# Reshaping a nanobody against a bacterial peptidase

The target was a peptidase from Pseudomonadota, or possibly one domain of it: MSACAGSEPFALQVIGNSMMPEFPDGCIVIIEPDGVIKDGSYVVADTDEEVLLRRARTDGNKWWLEALEPGHPDIPSPGPTSMRGLVIQRAGRRRKDRKYYL

The starting binder was a nanobody: QVQLQESGGGLVQAGSSLRLACAATGSTFSTNLMGWYRQAPGKQRGMVAIITSDGITFYADSVKGRFTISRDNAKNTVYLQMNSLKPEDTATYYCHANVVLPGREVNNYERYWGQGTQVTVSS

Modelled complex:
Amino acid sequence: MSACAGSEPFALQVIGNSMMPEFPDGCIVIIEPDGVIKDGSYVVADTDEEVLLRRARTDGNKWWLEALEPGHPDIPSPGPTSMRGLVIQRAGRRRKDRKYYL
Amino acid sequence: QVQLQESGGGLVQAGSSLRLACAATGSTFSTNLMGWYRQAPGKQRGMVAIITSDGITFYADSVKGRFTISRDNAKNTVYLQMNSLKPEDTATYYCHANVVLPGREVNNYERYWGQGTQVTVSS
Repeated sequence: MSACAGSEPFALQVIGNSMMPEFPDGCIVIIEPDGVIKDGSYVVADTDEEVLLRRARTDGNKWWLEALEPGHPDIPSPGPTSMRGLVIQRAGRRRKDRKYYL
Repeated sequence: QVQLQESGGGLVQAGSSLRLACAATGSTFSTNLMGWYRQAPGKQRGMVAIITSDGITFYADSVKGRFTISRDNAKNTVYLQMNSLKPEDTATYYCHANVVLPGREVNNYERYWGQGTQVTVSS
């Protein structure tokens, strides 16, 4: 079931280290479901049975998902329609740990 | 499926305290990421406070030191204690839950919103 119930920003907690150093394990990100996704955007995306935090990339024709930590293969993507939303904020307990995106 | 029921909103004078509650039914509460968000007319909904399943808390700068989020896993309820209320705290307050599902790199999730409760702070 789609779209119209889930337009408001909400928090998720990051698990694992695939997005180090930008998104450490346990950090909180704020997701904008209706955000505009561009090359270099950080996104929450569905793949098969997994929900992943990745950097979305495009060359204008194709999309793929990159981890920031080495050793994770790029994942082909149908594009923004397969993505749950755009990371707009990293929340932190200390001011220096907070960051706003785009 | 999770249902969220908010209570505790109202009209209060500046400087007053108010306690919001959000009761969750229909899932294992102790594994949820819970939070309070608020939205004033004409503004985007924004994070106020987040509490993790293990009790770690995060706050927006505008409320830090005045608001406290807490959870009572026995009652499947999350609270927002709001002290020293200001007119700029006037908003509809929404409870939000992410229900944790198995996943590798972010909590695989289903997300749920409450209906909202109005808080109005007069001068």

Residues are numbered sequentially along each chain, without an antibody numbering scheme. The site consisted of several target strands and their adjoining loops. In the starting model, the nanobody's framework, CDR1 and CDR3 gathered around the target strand running from F10 to V14, while CDR2 reached target I28 and the G92–R93 loop. Nobody measured binding, and all the structures and outcomes here were computed predictions. Each design was made from the best one so far, called the parent.

## Hydrophobic contacts at target F10 and I28

The first design, I50→R with Y109→E, was expected to weaken binding greatly. Binder I50 had rested on target A11, and binder Y109 on target F10, L12 and R84. The variant could not be placed reliably, so its contacts were unknown, but putting charges against these largely nonpolar surfaces was a plausible cause. The starting nanobody remained the parent.

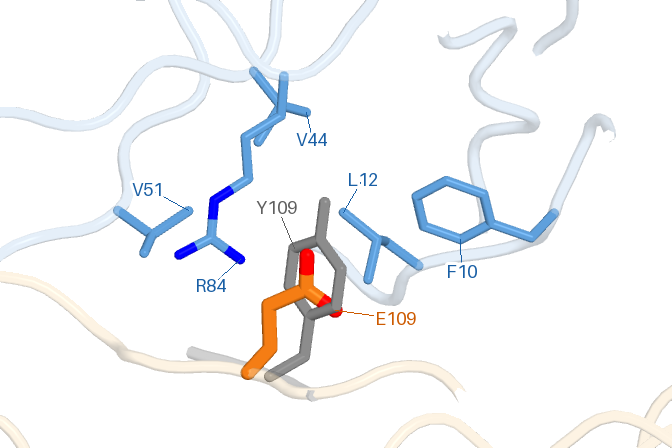
Y109→E is laid onto the parent's pose near target F10, L12 and R84, with the old side chain gray, the new one orange and target residues blue. Each close-up shows one of several predicted models, with close polar atoms joined by dashes; some don't hold up in repeat predictions, and the text doesn't count them.

Basically, L33→S with F58→R pushed predicted binding far downward. Binder L33 had covered target A11 and L12, while the ring of binder F58 lay against target I28, G92 and R93. Again no trustworthy complex emerged. Both changes exchanged hydrophobic packing groups for polar ones, and either could have been responsible.

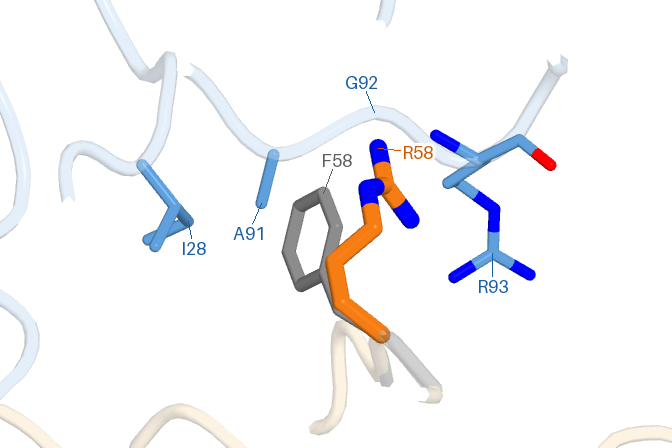
F58→R is laid onto the parent's pose beside target I28, A91, G92 and R93.

Together, F58→T, R104→F and N107→T probably left the binder holding the target more tightly, according to the prediction. The smaller binder T58 kept contact with target I28 and reached A91. In CDR3, where the old residues had only brushed the surface, F104 packed against target V51 and T107 formed hydrogen bonds with the backbone of target Q13, including main-chain pairing. Threonine favors extended conformations, which may have suited this strand edge.

The whole pose shifted, bringing binder L33 and T52 onto target Q13 and breaking the salt bridge from binder D61 to target R98, so no single change could take the credit. This design became the parent.

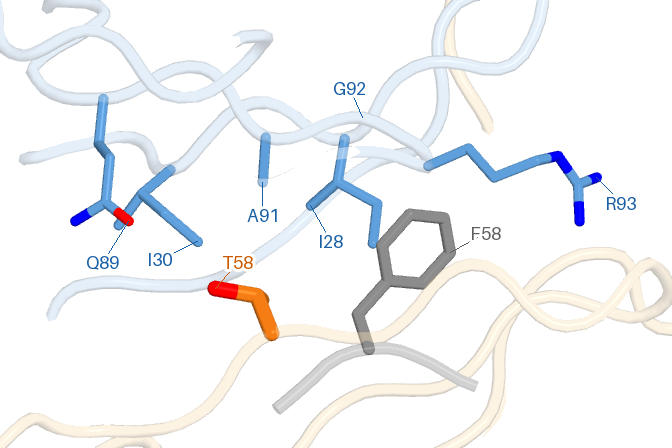
F58→T is shown with target I28, I30, Q89 and A91.

## CDR3 along target Q13 and V51, and its CDR2 neighbors

F104→R with T107→S seemed to diminish predicted affinity. Binder S107 kept the contacts that threonine had made with target Q13. The restored binder R104, however, only grazed target I15, E50 and V51, and neighboring binder E105 lost its main-chain hydrogen bond to target V51. That made position 104 the likelier source of the loss.

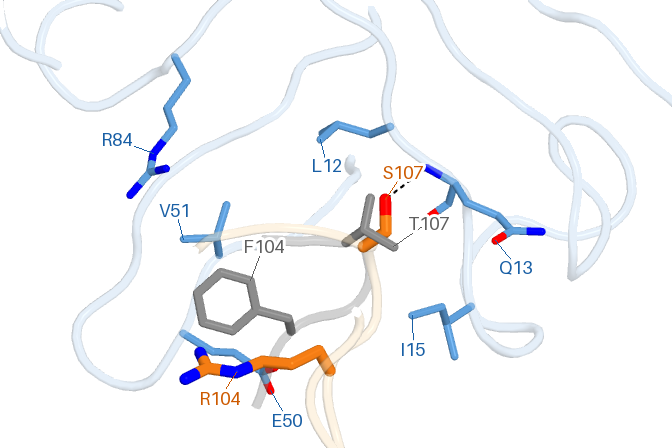
T107→S and F104→R are shown with target Q13, I15, E50 and V51.

As modelled, the variant carrying T52→H, I56→V and N108→L may well have bound far less tightly than the parent. Binder T52 had sat against target Q13 and I28, and binder I56 against target I28, G92 and R93, whereas binder N108 hardly reached target R84. Histidine may have crowded CDR2, or valine left a gap, but there was no dependable pose in which to check.

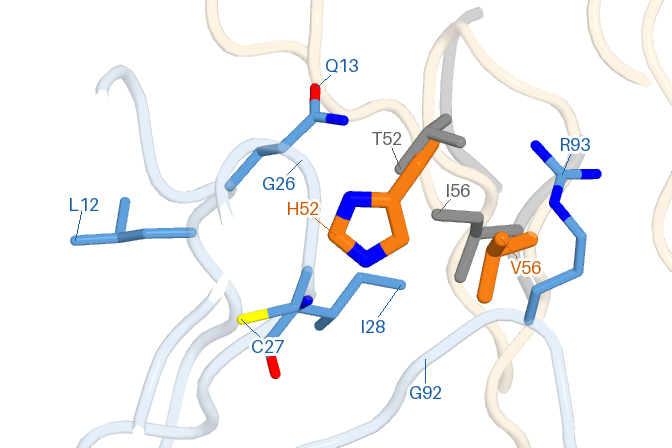
I56→V and T52→H are laid onto the parent's pose near target Q13, I28, G92 and R93.

F104→R with E110→R was expected to weaken binding. Arginine at binder 104 again gave up the packing on target V51, and binder 110 went from marginal contact to nothing persistent. Main-chain hydrogen bonds disappeared between binder E105 and target I15 and V51, and between binder T107 and target Q13. Both designs restoring R104 had thus loosened the pairing of CDR3, suggesting that arginine sat poorly there.

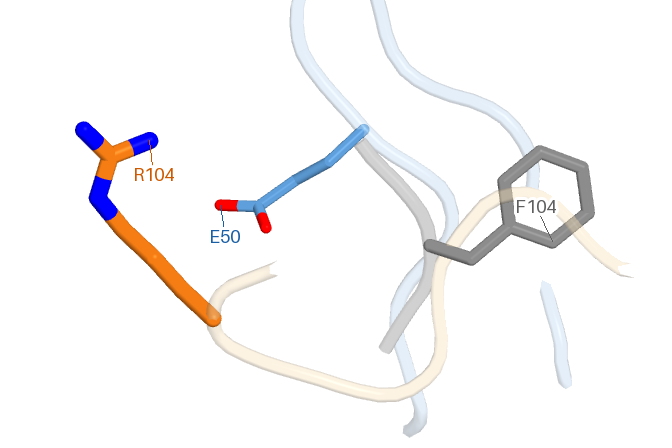
F104→R is shown near target E50, with the parent laid onto the new pose.

V100→Y with R111→V pushed computed binding downward. Binder Y100 lay on target I15, as valine had, and shortening binder R111 removed only a glancing contact with target C4. Binder K64 also came near the like-charged target R95, but the contacts offered no clear explanation.

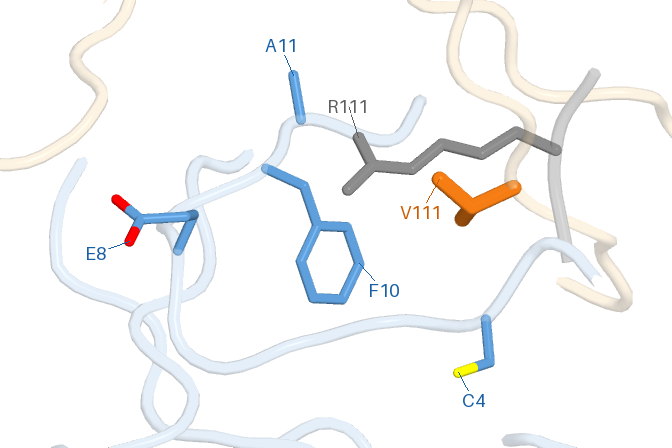
R111→V is shown with target C4, E8, F10 and A11.

I56→Q with E105→Y probably left the binder much more weakly attached, by the prediction. Binder E105 had been deeply engaged: its backbone paired with target I15 and V51, and it hydrogen-bonded to target S18, packed against L52 and formed a salt bridge with R54. Tyrosine, bulky and uncharged, kept none of this. In CDR2, Q56 exchanged isoleucine's packing for a hydrogen bond to the backbone of target G26, and the pose shifted. Either loss could have been costly.

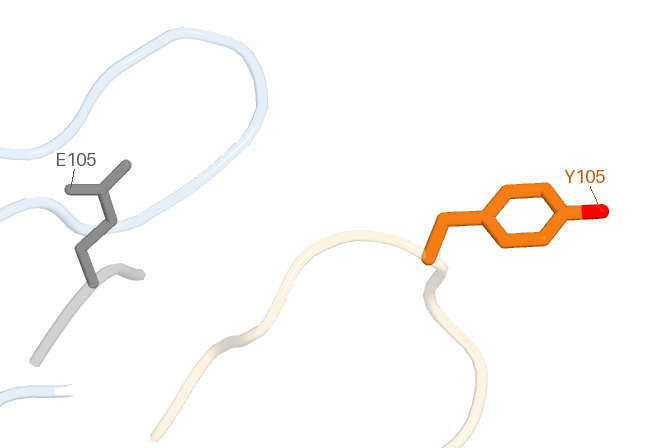
E105→Y is shown with the parent laid onto the new pose and no target residue near enough to draw.

I50→V, F104→S and R111→S seemed to leave predicted affinity about intact. Binder V50 preserved the nonpolar contact with target A11 and also touched I28. Binder S104 stayed against target V51 and hydrogen-bonded to its backbone, so a ring was apparently not essential there. Binder S111 made no lasting contact. With no gain, the parent was retained.

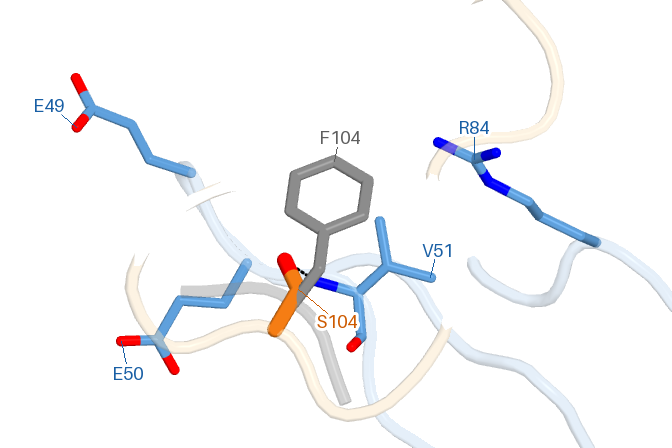
F104→S is shown with target E49, E50, V51 and R84.

## CDR2 between target Q13 and R93, and the CDR3 tip

The D54→E and Y109→H variant may well have bound about as tightly as the parent, going by the model. Binder E54 lost aspartate's salt bridge to target R93, kept the backbone hydrogen bond to it and gained a bond to target Q13. Binder H109 left target C4 but still laid a ring against target F10, now with L12. These looked like even trades, and neither change was kept.

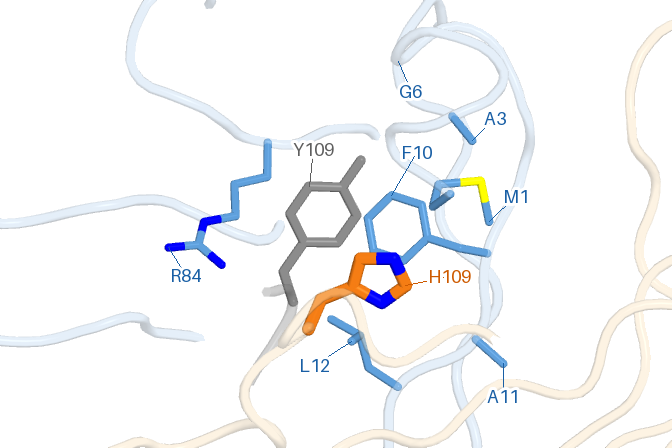
Y109→H is shown with target F10, A11, L12 and R84.

T52→L with T58→S was expected to weaken binding sharply. Binder L52 touched target I28 but no longer Q13, and binder S58, lacking threonine's methyl group, lost its hold on target I28 and A91. Binder I56 also came off target I28, and binder D54 lost its backbone bond to target R93. The fit of CDR2 appeared sensitive to side-chain size.

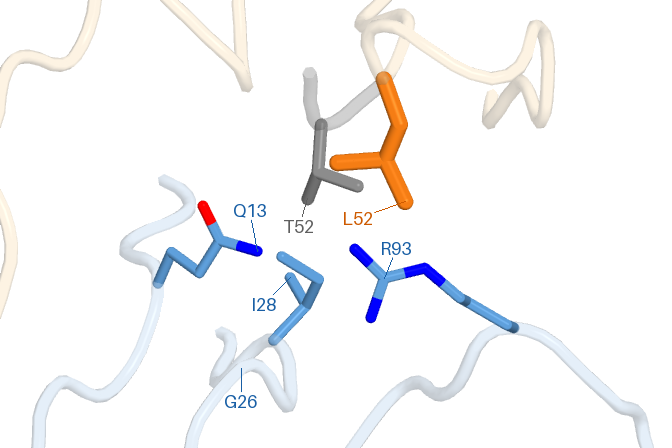
T52→L is shown with target Q13, G26, I28 and R93.

Basically, T28→D with D54→G pushed predicted binding upward. Binder position 28, in CDR1, had no stable target contact before or after. Binder G54 gave up the salt bridge to target R93 but retained the backbone hydrogen bond. Next door, binder S53 gained hydrogen bonds to target Q13, and binder I50 reached target I28. Glycine's freedom may have let the turn settle closer, although the changes were not tested separately. Both went into the new parent.

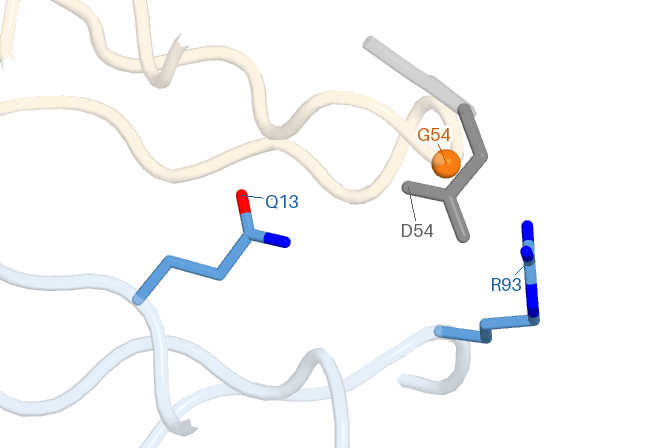
D54→G is shown with target Q13 and R93.

G103→H with T107→W probably left the binder far less tightly bound, as computed. Binder G103 had skimmed target E50, V51 and L52, and binder T107 had paired closely with target Q13. The variant's placement was too uncertain to read. An indole may have been too large beside the strand, or the CDR3 turn may have needed glycine's flexibility.

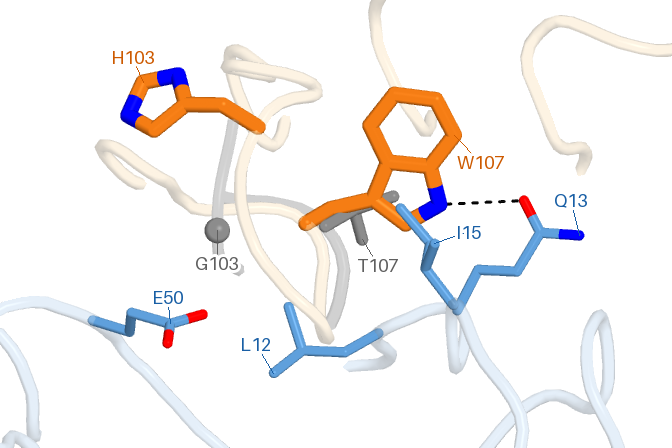
T107→W and G103→H are shown with target L12, Q13, I15 and E50.

T52→S with F104→Y seemed to enhance predicted affinity. Binder S52 kept target I28 while releasing Q13, and binder Y104 kept target V51 while releasing E50. Farther away, framework R45 gained a salt bridge with target E8. The local contacts did not account for the improvement, but the pair was carried forward as the parent.

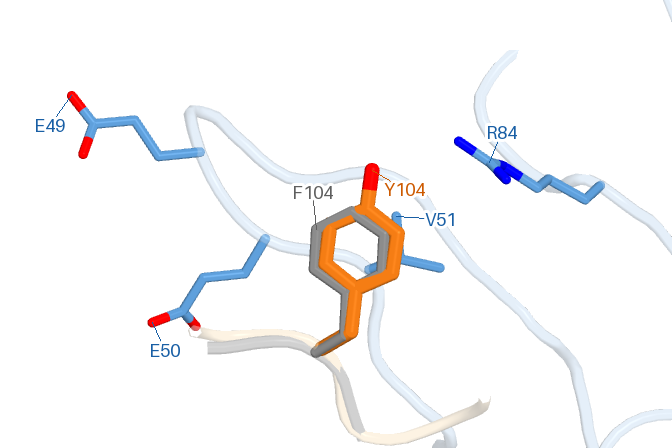
F104→Y is shown with target E49, E50, V51 and R84.

In the prediction, the variant with S53→R, G54→A and Y104→E may well have bound much less tightly than this parent. Binder R53 lost serine's hydrogen bonds to target Q13, and binder I50, S52 and T58 all withdrew from target I28, although binder A54 still bonded to target R93. Binder E104 packed against target V51 and E50, bringing acidic groups together. An unseated CDR2 was a plausible cause, perhaps compounded by repulsion.

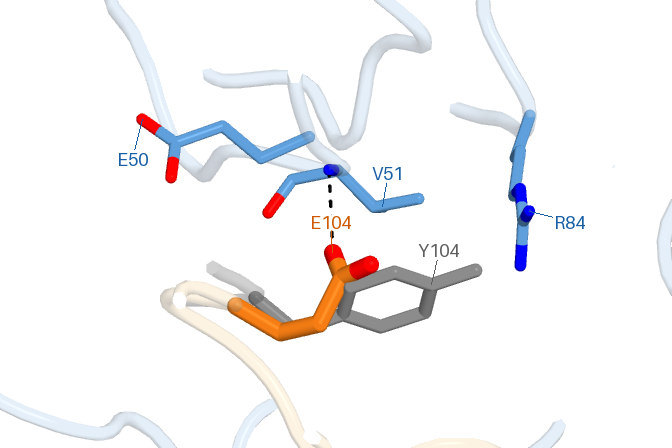
Y104→E is shown with target E50, V51 and R84.

## Around the target strand from F10 to Q13

L33→V, G103→K and E110→Y were expected to weaken binding substantially. The shorter binder V33 reached target Q13 but no longer L12, and binder Y110 could not replace the salt bridge that glutamate made with target R84 in this parent. Binder K103 only brushed target E50. Framework Y37 and M47 also lost their respective contacts with target A11 and I30, suggesting a wider disturbance.

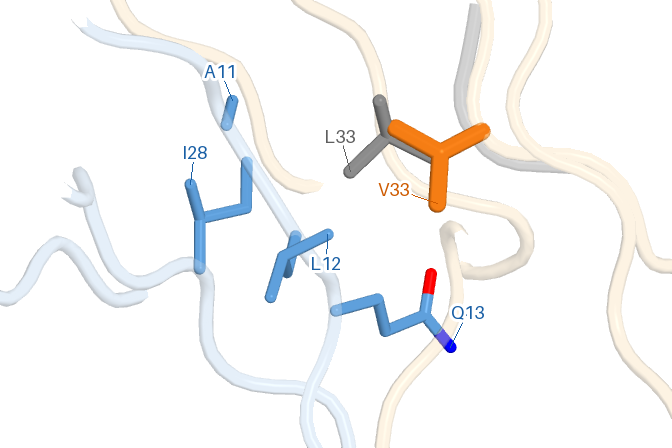
L33→V is shown with target A11, L12, Q13 and I28.

I56→S with Y109→L pushed modelled binding steeply downward. Binder L109 still packed against target F10 and added L12 and R84. Binder S56, by contrast, scarcely reached target I28, where isoleucine had spanned I28, G92 and R93, and binder G54 lost its hydrogen bond to target R93. The missing hydrophobic bulk at 56 was the more likely explanation.

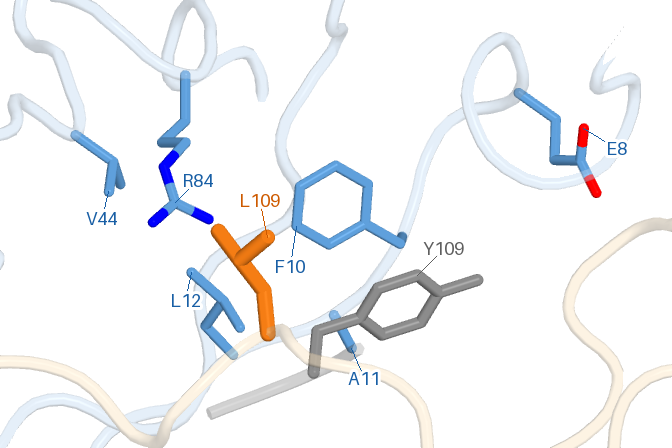
Y109→L is shown with target F10, L12, V44 and R84.

N98→D with T107→N probably left the binder with a much weaker predicted hold. Binder N98 had hydrogen-bonded to the backbone of target A11, and aspartate, whose charged side chain cannot donate such a bond, made only faint contact. Binder N107 kept the hydrogen bonds to target Q13 but lost threonine's packing on Q13 and I15. Either loss may have mattered, and the parent stood.

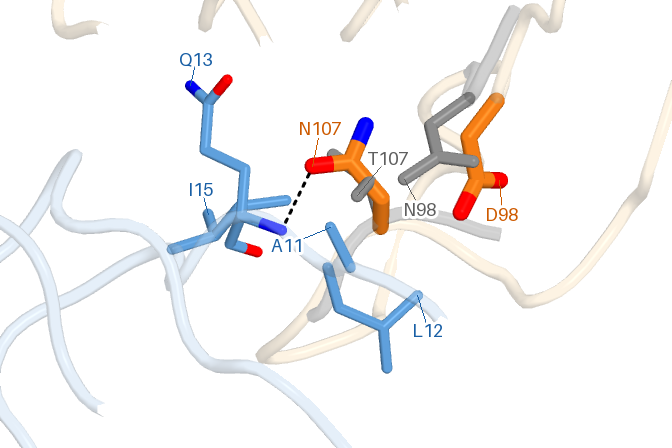
T107→N and N98→D are shown with target A11, L12, Q13 and I15.

## The interface as a whole

The best design was the one that introduced T52→S and F104→Y: QVQLQESGGGLVQAGSSLRLACAATGSDFSTNLMGWYRQAPGKQRGMVAIISSGGITTYADSVKGRFTISRDNAKNTVYLQMNSLKPEDTATYYCHANVVLPGYEVTNYERYWGQGTQVTVSS

Relative to the start, it carried T28→D, T52→S, D54→G, F58→T, R104→Y and N107→T. It was predicted to bind far better than the starting nanobody, and its interface was modelled with confidence.

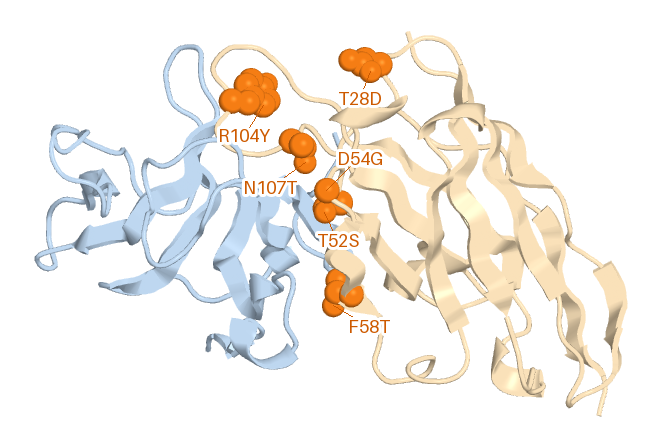
The final complex is shown with the target pale blue, the binder pale orange and the side chains that differ from the start as orange spheres.

Because changes always came in groups, the preferences at individual positions remained inferences. The predictions favored a CDR3 that satisfied the target's exposed backbone, with an amide at binder 98 for target A11, a threonine at binder 107 for target Q13, and a glutamate at binder 105 that paired with target I15 and V51 while meeting R54. Binder 104 accepted tyrosine, phenylalanine or serine against target V51, whereas designs introducing arginine or glutamate there fared worse. Glycine at binder 103 and glutamate at 110, facing target R84, were best retained.

In CDR2, the predictions favored a compact turn of S52, S53 and G54, with I56 and T58 packed around target I28. Along target F10 to L12, they favored leucine at binder 33, isoleucine or valine at 50, and a ring such as tyrosine or histidine at 109. They disfavored charges on these hydrophobic contacts, polar replacements for binder I56, and bulky side chains at binder 52, 53 or 107, where the nanobody lay close to the target's strands.